The target is elongation factor 1-beta from a Nitrososphaeria archaeon, possibly a single domain of it: MAKVFMIVRIMPTDEDVDLEELVSKIKSSLPENIEVSSTKIEPFAYGLNVLNVVFKMPDEEGYPAKLEEYLKSFEEISEFEIVGLSRT

The starting binder is a nanobody, numbered sequentially along its chain: QVQLQESGGGLVQPGGSLRLSCAASGSVSGIIAEGWYRQPPGKQREWVATIEDDGSIDYADSVKGRFAISRDNAKNTVYLQMNDLKPEDTAVYYCNAFTLDGNSWGQGTQVTVSS

This is the structural model for those sequences.
């Protein structure tokens, strides 16, 4: 089955957001057939970190929109953007 | 940035075996997934196999049971063991690394399966 890896950069609302906990929350209720392949927390500015998550999903219509809708449900997320994509 | 170098290609008879190697250097800690692709003569590049940083492995249906991908983390090297080779496996084989900065590709190594 054809798959897509999608790198999403996630900006928290503020520096008090626990990004390790946010990763756990994201993983706990993933939409069907969407998986987390990798995560990385990295510095952004003045104590604010960003969360990079690699999602894996079928290369099928509708999955990017499902992921976007899911991520919008988190109050801890200020904004997110797709910064990379690879198809297998 | 990640640099990839393939080796191990060559000429082999049908039913034979080859092992390809892909040595990675540079920012190797950022690799999310590594894999093999191939480009048969006159055709588009196609996916062969992937190994993820957590060890998860997947193969194209055409090579399942004949090819095996593996990784030696101490050497930053990924291997593709190719067994029971067939003429349709003839292609330039490319190593690929997927990172947060995008995809990196090797230069390719020619595999030719012919009697």
């Amino acid at each position: 089955m054809a798959k897509v890896f999608m790198i999403v950069r996630i900006m928290p609302t503020d520096e008090d957001v626990d990004l390790e906990e946010l990763v756990s929350k994201i993983k706990s209720s993933l939409p069907e057939n969407i998986e987390v392949s990798s995560t990385k927390i990295e510095p952004f500015a003045y104590g604010l970190n960003v969360l990079n998550v690699v999602f894996k999903m079928p290369d099928e219509e509708g999955y990017p929109a499902k992921l976007e809708e899911y991520l919008k449900s988190f109050e801890e997320i200020s904004e997110f953007e797709i910064v990379g994509l690879s198809r297998t | 940035q990640v640099q990839l170098q393939e080796s191990g290609g060559g000429l082999v008879q049908p039913g034979g075996s080859l092992r390809l190697s892909c040595a990675a250097s540079g920012s190797v800690s950022g690799i999310i997934a590594e894999g093999w692709y191939r480009q048969p003569p006159g055709k588009q590049r196609e996916w062969v196999a992937t190994i993820e940083d957590d060890g998860s492995i997947d193969y194209a249906d055409s090579v399942k049971g004949r090819f095996a991908i593996s990784r030696d983390n101490a050497k930053n090297t990924v291997y593709l063991q190719m067994n029971d080779l067939k003429p349709e496996d003839t292609a330039v084989y490319y190593c690929n690394a997927f990172t947060l900065d995008g995809n990196s590709w090797g230069q390719g190594t020619q595999v030719t399966v012919s009697s």

The site lies on the target's strands, covering K3, F5, I7, S37, S38, K40, E42, N52, V54, K56 and L85 to R87, with M1 and T88 in loops. Every structure and outcome here is computed, and none comes from the lab. Each trial makes one binder mutation in the baseline, the best design so far.

Problem: What does I32H do in CDR1?

Solution: Predicted affinity decreases. Histidine is more polar than isoleucine, but neither design has a reliable pose, so contacts cannot explain the result.

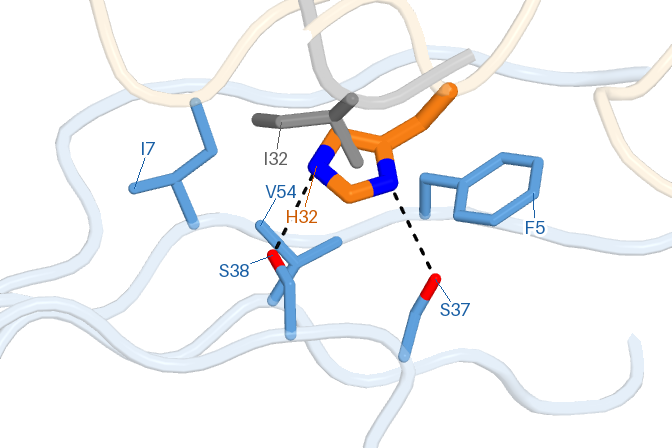
I32H near target F5, S38 and V54, with the old side chain gray, the new one orange and target residues blue. Dashes in these pictures mark polar contacts in a single prediction; some don't hold up in repeat predictions, and the text doesn't count them.

Problem: How does L100V fare in CDR3?

Solution: Predicted affinity increases, and V100 joins the baseline. A credible pose emerges, with valine against target K40, N52 and V54. Its short, branched side chain may fit this patch better, though leucine offers no dependable contacts for comparison yet.

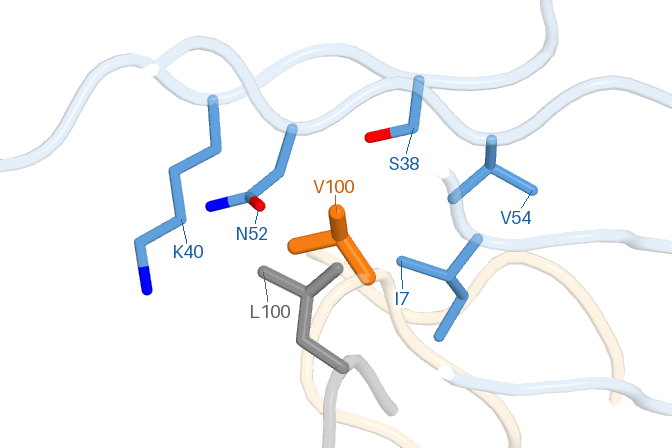
L100V with target K40, N52 and V54.

Problem: What follows from I32W in CDR1?

Solution: Predicted affinity decreases sharply. In the baseline, I32 rests on target F5, S38 and V54, whereas the variant has no trustworthy pose. Tryptophan is probably too bulky for this spot.

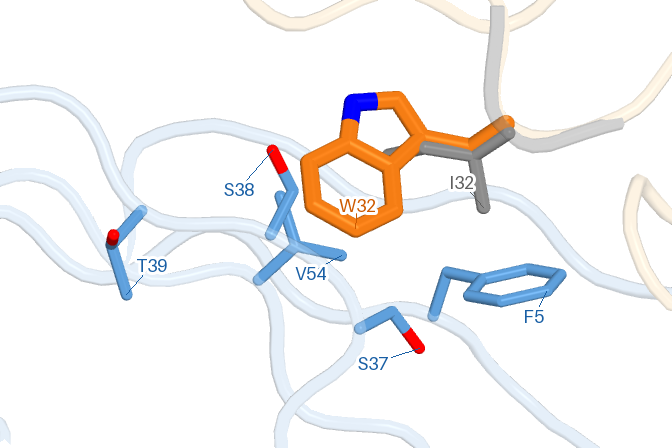
I32W laid onto the earlier design's pose, with target F5, S38 and V54.

Problem: What is the effect of N103Q in CDR3?

Solution: There is a decrease in predicted affinity. Asparagine only grazes target L85 and S86, yet lengthening it by one carbon leaves the pose uncertain. Such light contacts do not explain the loss.

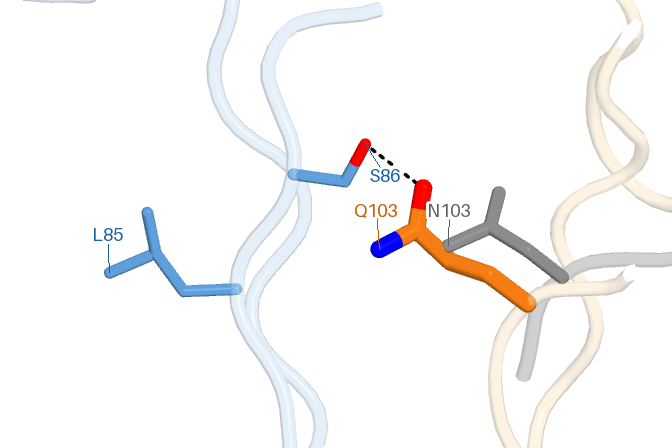
N103Q beside target L85 and S86.

Problem: How does D58N play out in CDR2?

Solution: Predicted affinity increases, so N58 stays. Aspartate brushes target M1 and T88, while asparagine settles against T88. Binder E52 also gains packing there as framework W47 loses it. T88 ends the modelled chain, and a neutral amide may sit more easily near its terminal carboxylate.

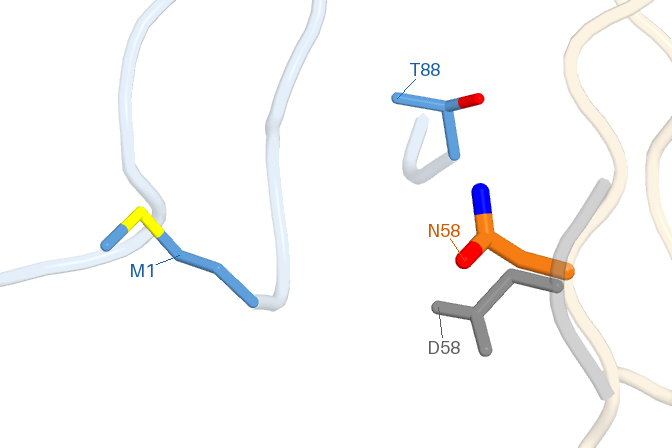
D58N with target M1 and T88.

Problem: What does V100F do in CDR3?

Solution: The mutation decreases predicted affinity. Phenylalanine keeps valine's partners and adds target S38 and T39, but binder D101 loses its salt bridge to target K40, along with an unfavorable approach to E42. Binder W47 also replaces E52 in packing on target T88. The ring may be nudging the loop out of place.

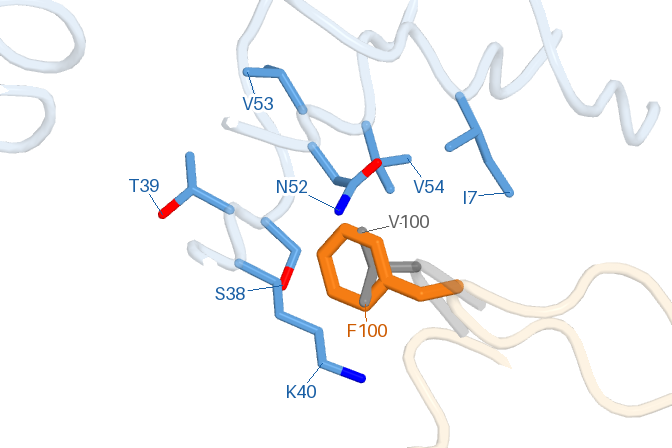
V100F with target S38, T39, K40, N52 and V54.

Problem: How does I32W fare now that N58 is in the baseline?

Solution: Again, predicted affinity decreases steeply. Isoleucine's packing on target F5, S38 and V54 gives way to an unreliable pose, consistent with too little room for tryptophan.

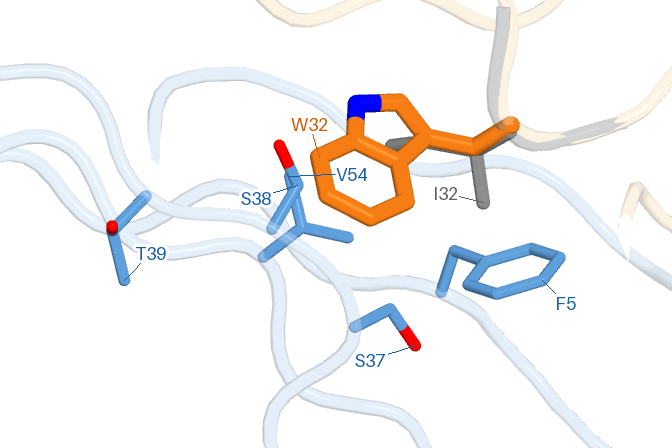
I32W overlaid on the earlier design's pose, with target F5, S38 and V54.

Problem: What comes of E52S in CDR2?

Solution: The result is a large decrease in predicted affinity. Glutamate packs on target F5 and T88, pairs with K56 and hydrogen-bonds to T88. Serine keeps only the hydrogen bond. Binder D54 picks up a salt bridge to K56, but this apparently cannot replace glutamate's reach and charge.

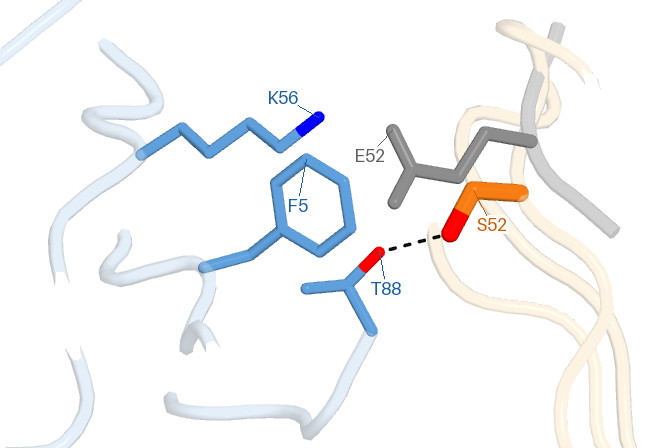
E52S with target F5, K56 and T88.

Problem: What does A33L do in CDR1?

Solution: Predicted affinity increases, and L33 is carried forward. Alanine touches only target F5, while leucine spans F5 and T88, plausibly filling spare space. Binder W47 regains T88, and binder E52 trades its T88 contacts for a salt bridge to target K3. The gain comes despite binder N103 losing a hydrogen bond to the backbone of target L85.

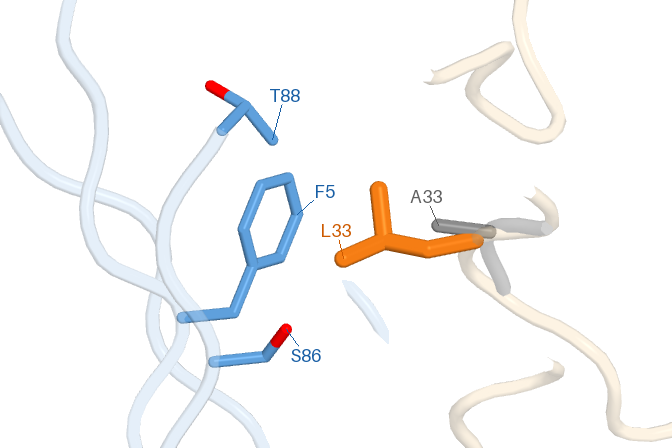
A33L with target F5, S86 and T88.

Problem: How does T99E fare in CDR3?

Solution: Predicted affinity decreases. Both side chains merely skim target I7, and binder I32 adds a contact with target S37. A charge without a partner may be costly, but the contacts show no clear cause.

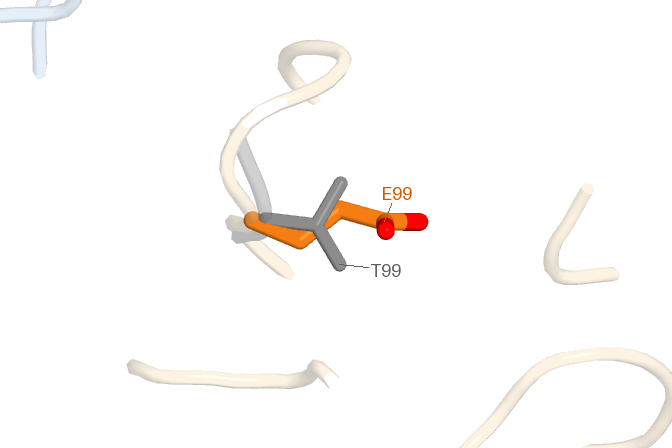
T99E, with no target residue close enough to draw.

Problem: What is the effect of T50S in CDR2?

Solution: It increases predicted affinity, and S50 enters the baseline. Threonine packs on target T88, whereas serine hardly reaches it, and binder I32 gains target S37. Removing a methyl group may let the neighbors settle, although the same S37 contact also appears with T99E and is unlikely to be the whole explanation.

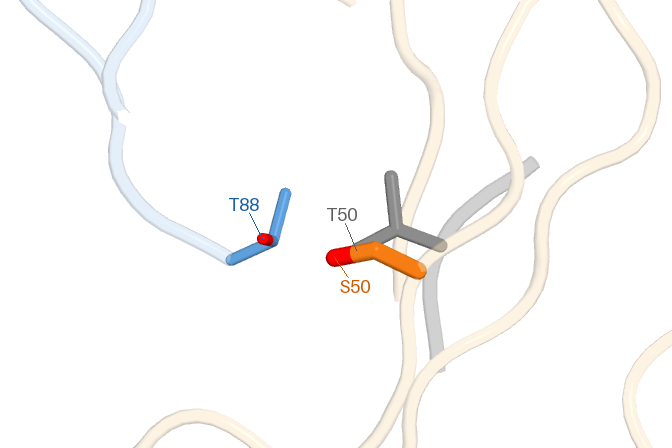
T50S beside target T88.

Problem: What follows from D54W in CDR2?

Solution: Predicted affinity decreases. Aspartate forms a salt bridge with target K56, while tryptophan finds no lasting partner. Binder E52 also loses its bridge to target K3. Added packing between binder S50 and target T88 seems poor compensation for two charge pairs.

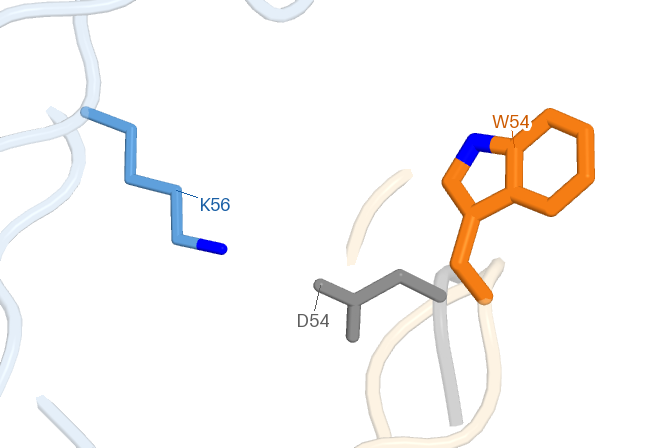
D54W near target K56.

Problem: How does F98M play out in CDR3?

Solution: A decrease in predicted affinity follows. Methionine touches the same target residues as phenylalanine: F5, I7, L85 and S86. However, binder I32 loses target F5 and S38, even as binder S50 gains packing on T88 and binder N103 a hydrogen bond to S86. The rigid ring may support the surrounding hydrophobic cluster better than a flexible chain.

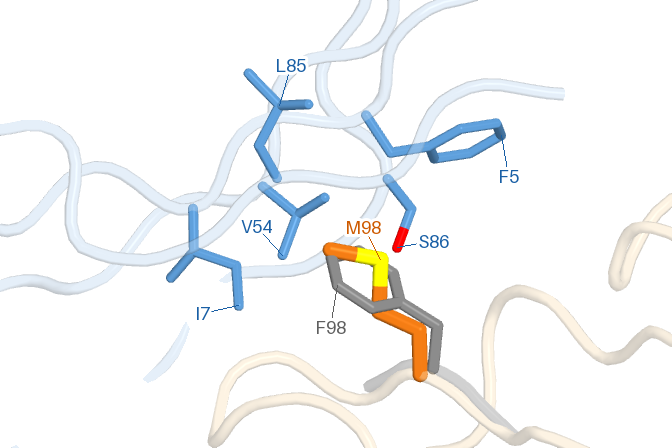
F98M with target F5, I7, L85 and S86.

Problem: What does E52L do in CDR2?

Solution: Predicted affinity decreases by a wide margin. Glutamate now packs on target K3 and F5 and forms salt bridges with both K3 and K56. Leucine retains only F5, while binder I32 loses target S37 and binder L33 loses target T88. Hydrophobic bulk appears to be no substitute for the charge.

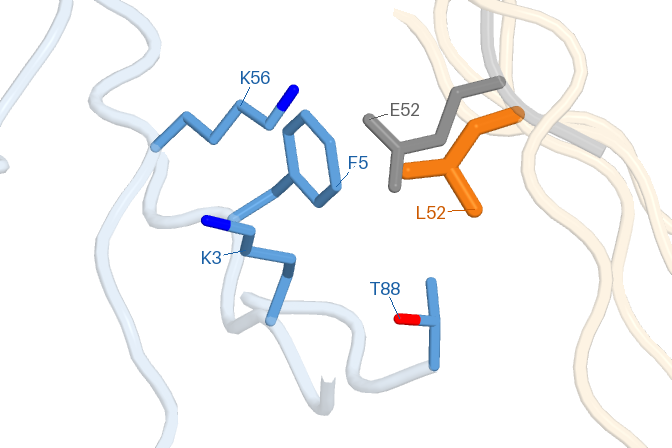
E52L with target K3, F5 and K56.

Problem: How does E52T fare at the same position?

Solution: Here too, predicted affinity decreases greatly. Threonine keeps target F5 but neither salt bridge, and binder I32 loses target S37. Three neutral replacements with similar outcomes suggest that the negative charge is what matters most.

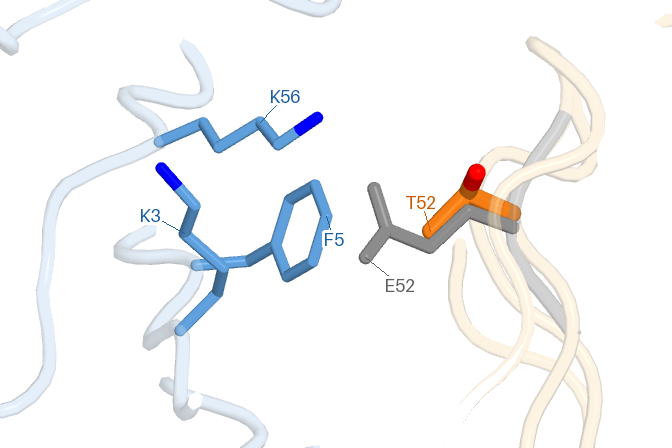
E52T with target K3, F5 and K56.

Problem: What happens when V100L restores the original CDR3 residue?

Solution: Predicted affinity decreases sharply. Leucine adds target S38 and V53 to valine's contacts, but binder I32 loses target S37, and binder D101 leaves both target K40 and E42. Both larger residues tried here touch more of the target yet break the K40 salt bridge. Leucine fares worse than phenylalanine, albeit on a different baseline, so shape may matter as well as size.

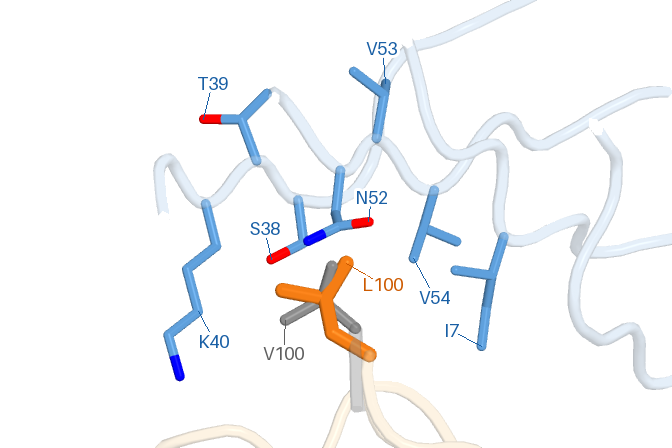
V100L with target S38, K40, N52, V53 and V54.

The best design carries A33L, T50S, D58N and L100V, with a confidently modelled interface and far higher predicted affinity than the start: QVQLQESGGGLVQPGGSLRLSCAASGSVSGIILEGWYRQPPGKQREWVASIEDDGSINYADSVKGRFAISRDNAKNTVYLQMNDLKPEDTAVYYCNAFTVDGNSWGQGTQVTVSS

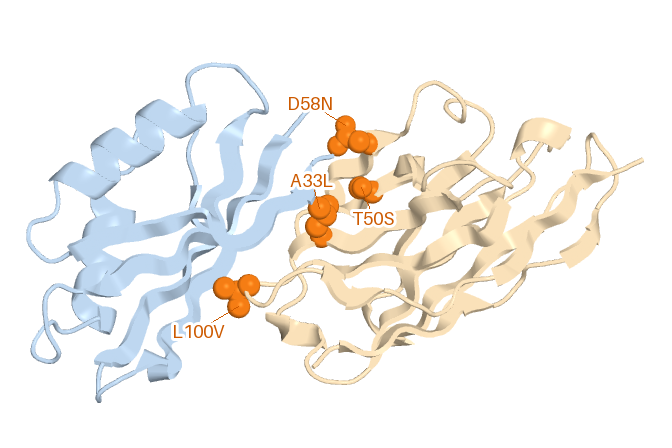
The whole final complex, with the target pale blue, the binder pale orange and side chains that differ from the start as orange spheres.

The predictions favor a closely fitted hydrophobic center around target F5, I7 and V54. On the binder, that means isoleucine at 32, leucine at 33 reaching from F5 to T88, an aromatic ring at 98 and a compact valine at 100.

Around that center, they favor acidic side chains facing the target's lysines. Binder E52 is especially sensitive, pairing with both K3 and K56, and D54 also engages K56. Binder D101 pairs with K40 despite the nearby target E42, though it is never mutated itself. Near the target's chain ends, where framework W47 rests on T88, the preference is for a small serine at binder position 50 and a neutral asparagine at 58, which in the final model hydrogen-bonds to the backbone of target M1.

The changes to avoid, by these predictions, are extra bulk at binder positions 32 and 100, loss of the acids at 52 and 54, methionine at 98, glutamate at 99 and glutamine at 103. A side chain that touches more of this target can still lower predicted affinity, so check what its neighbors lose.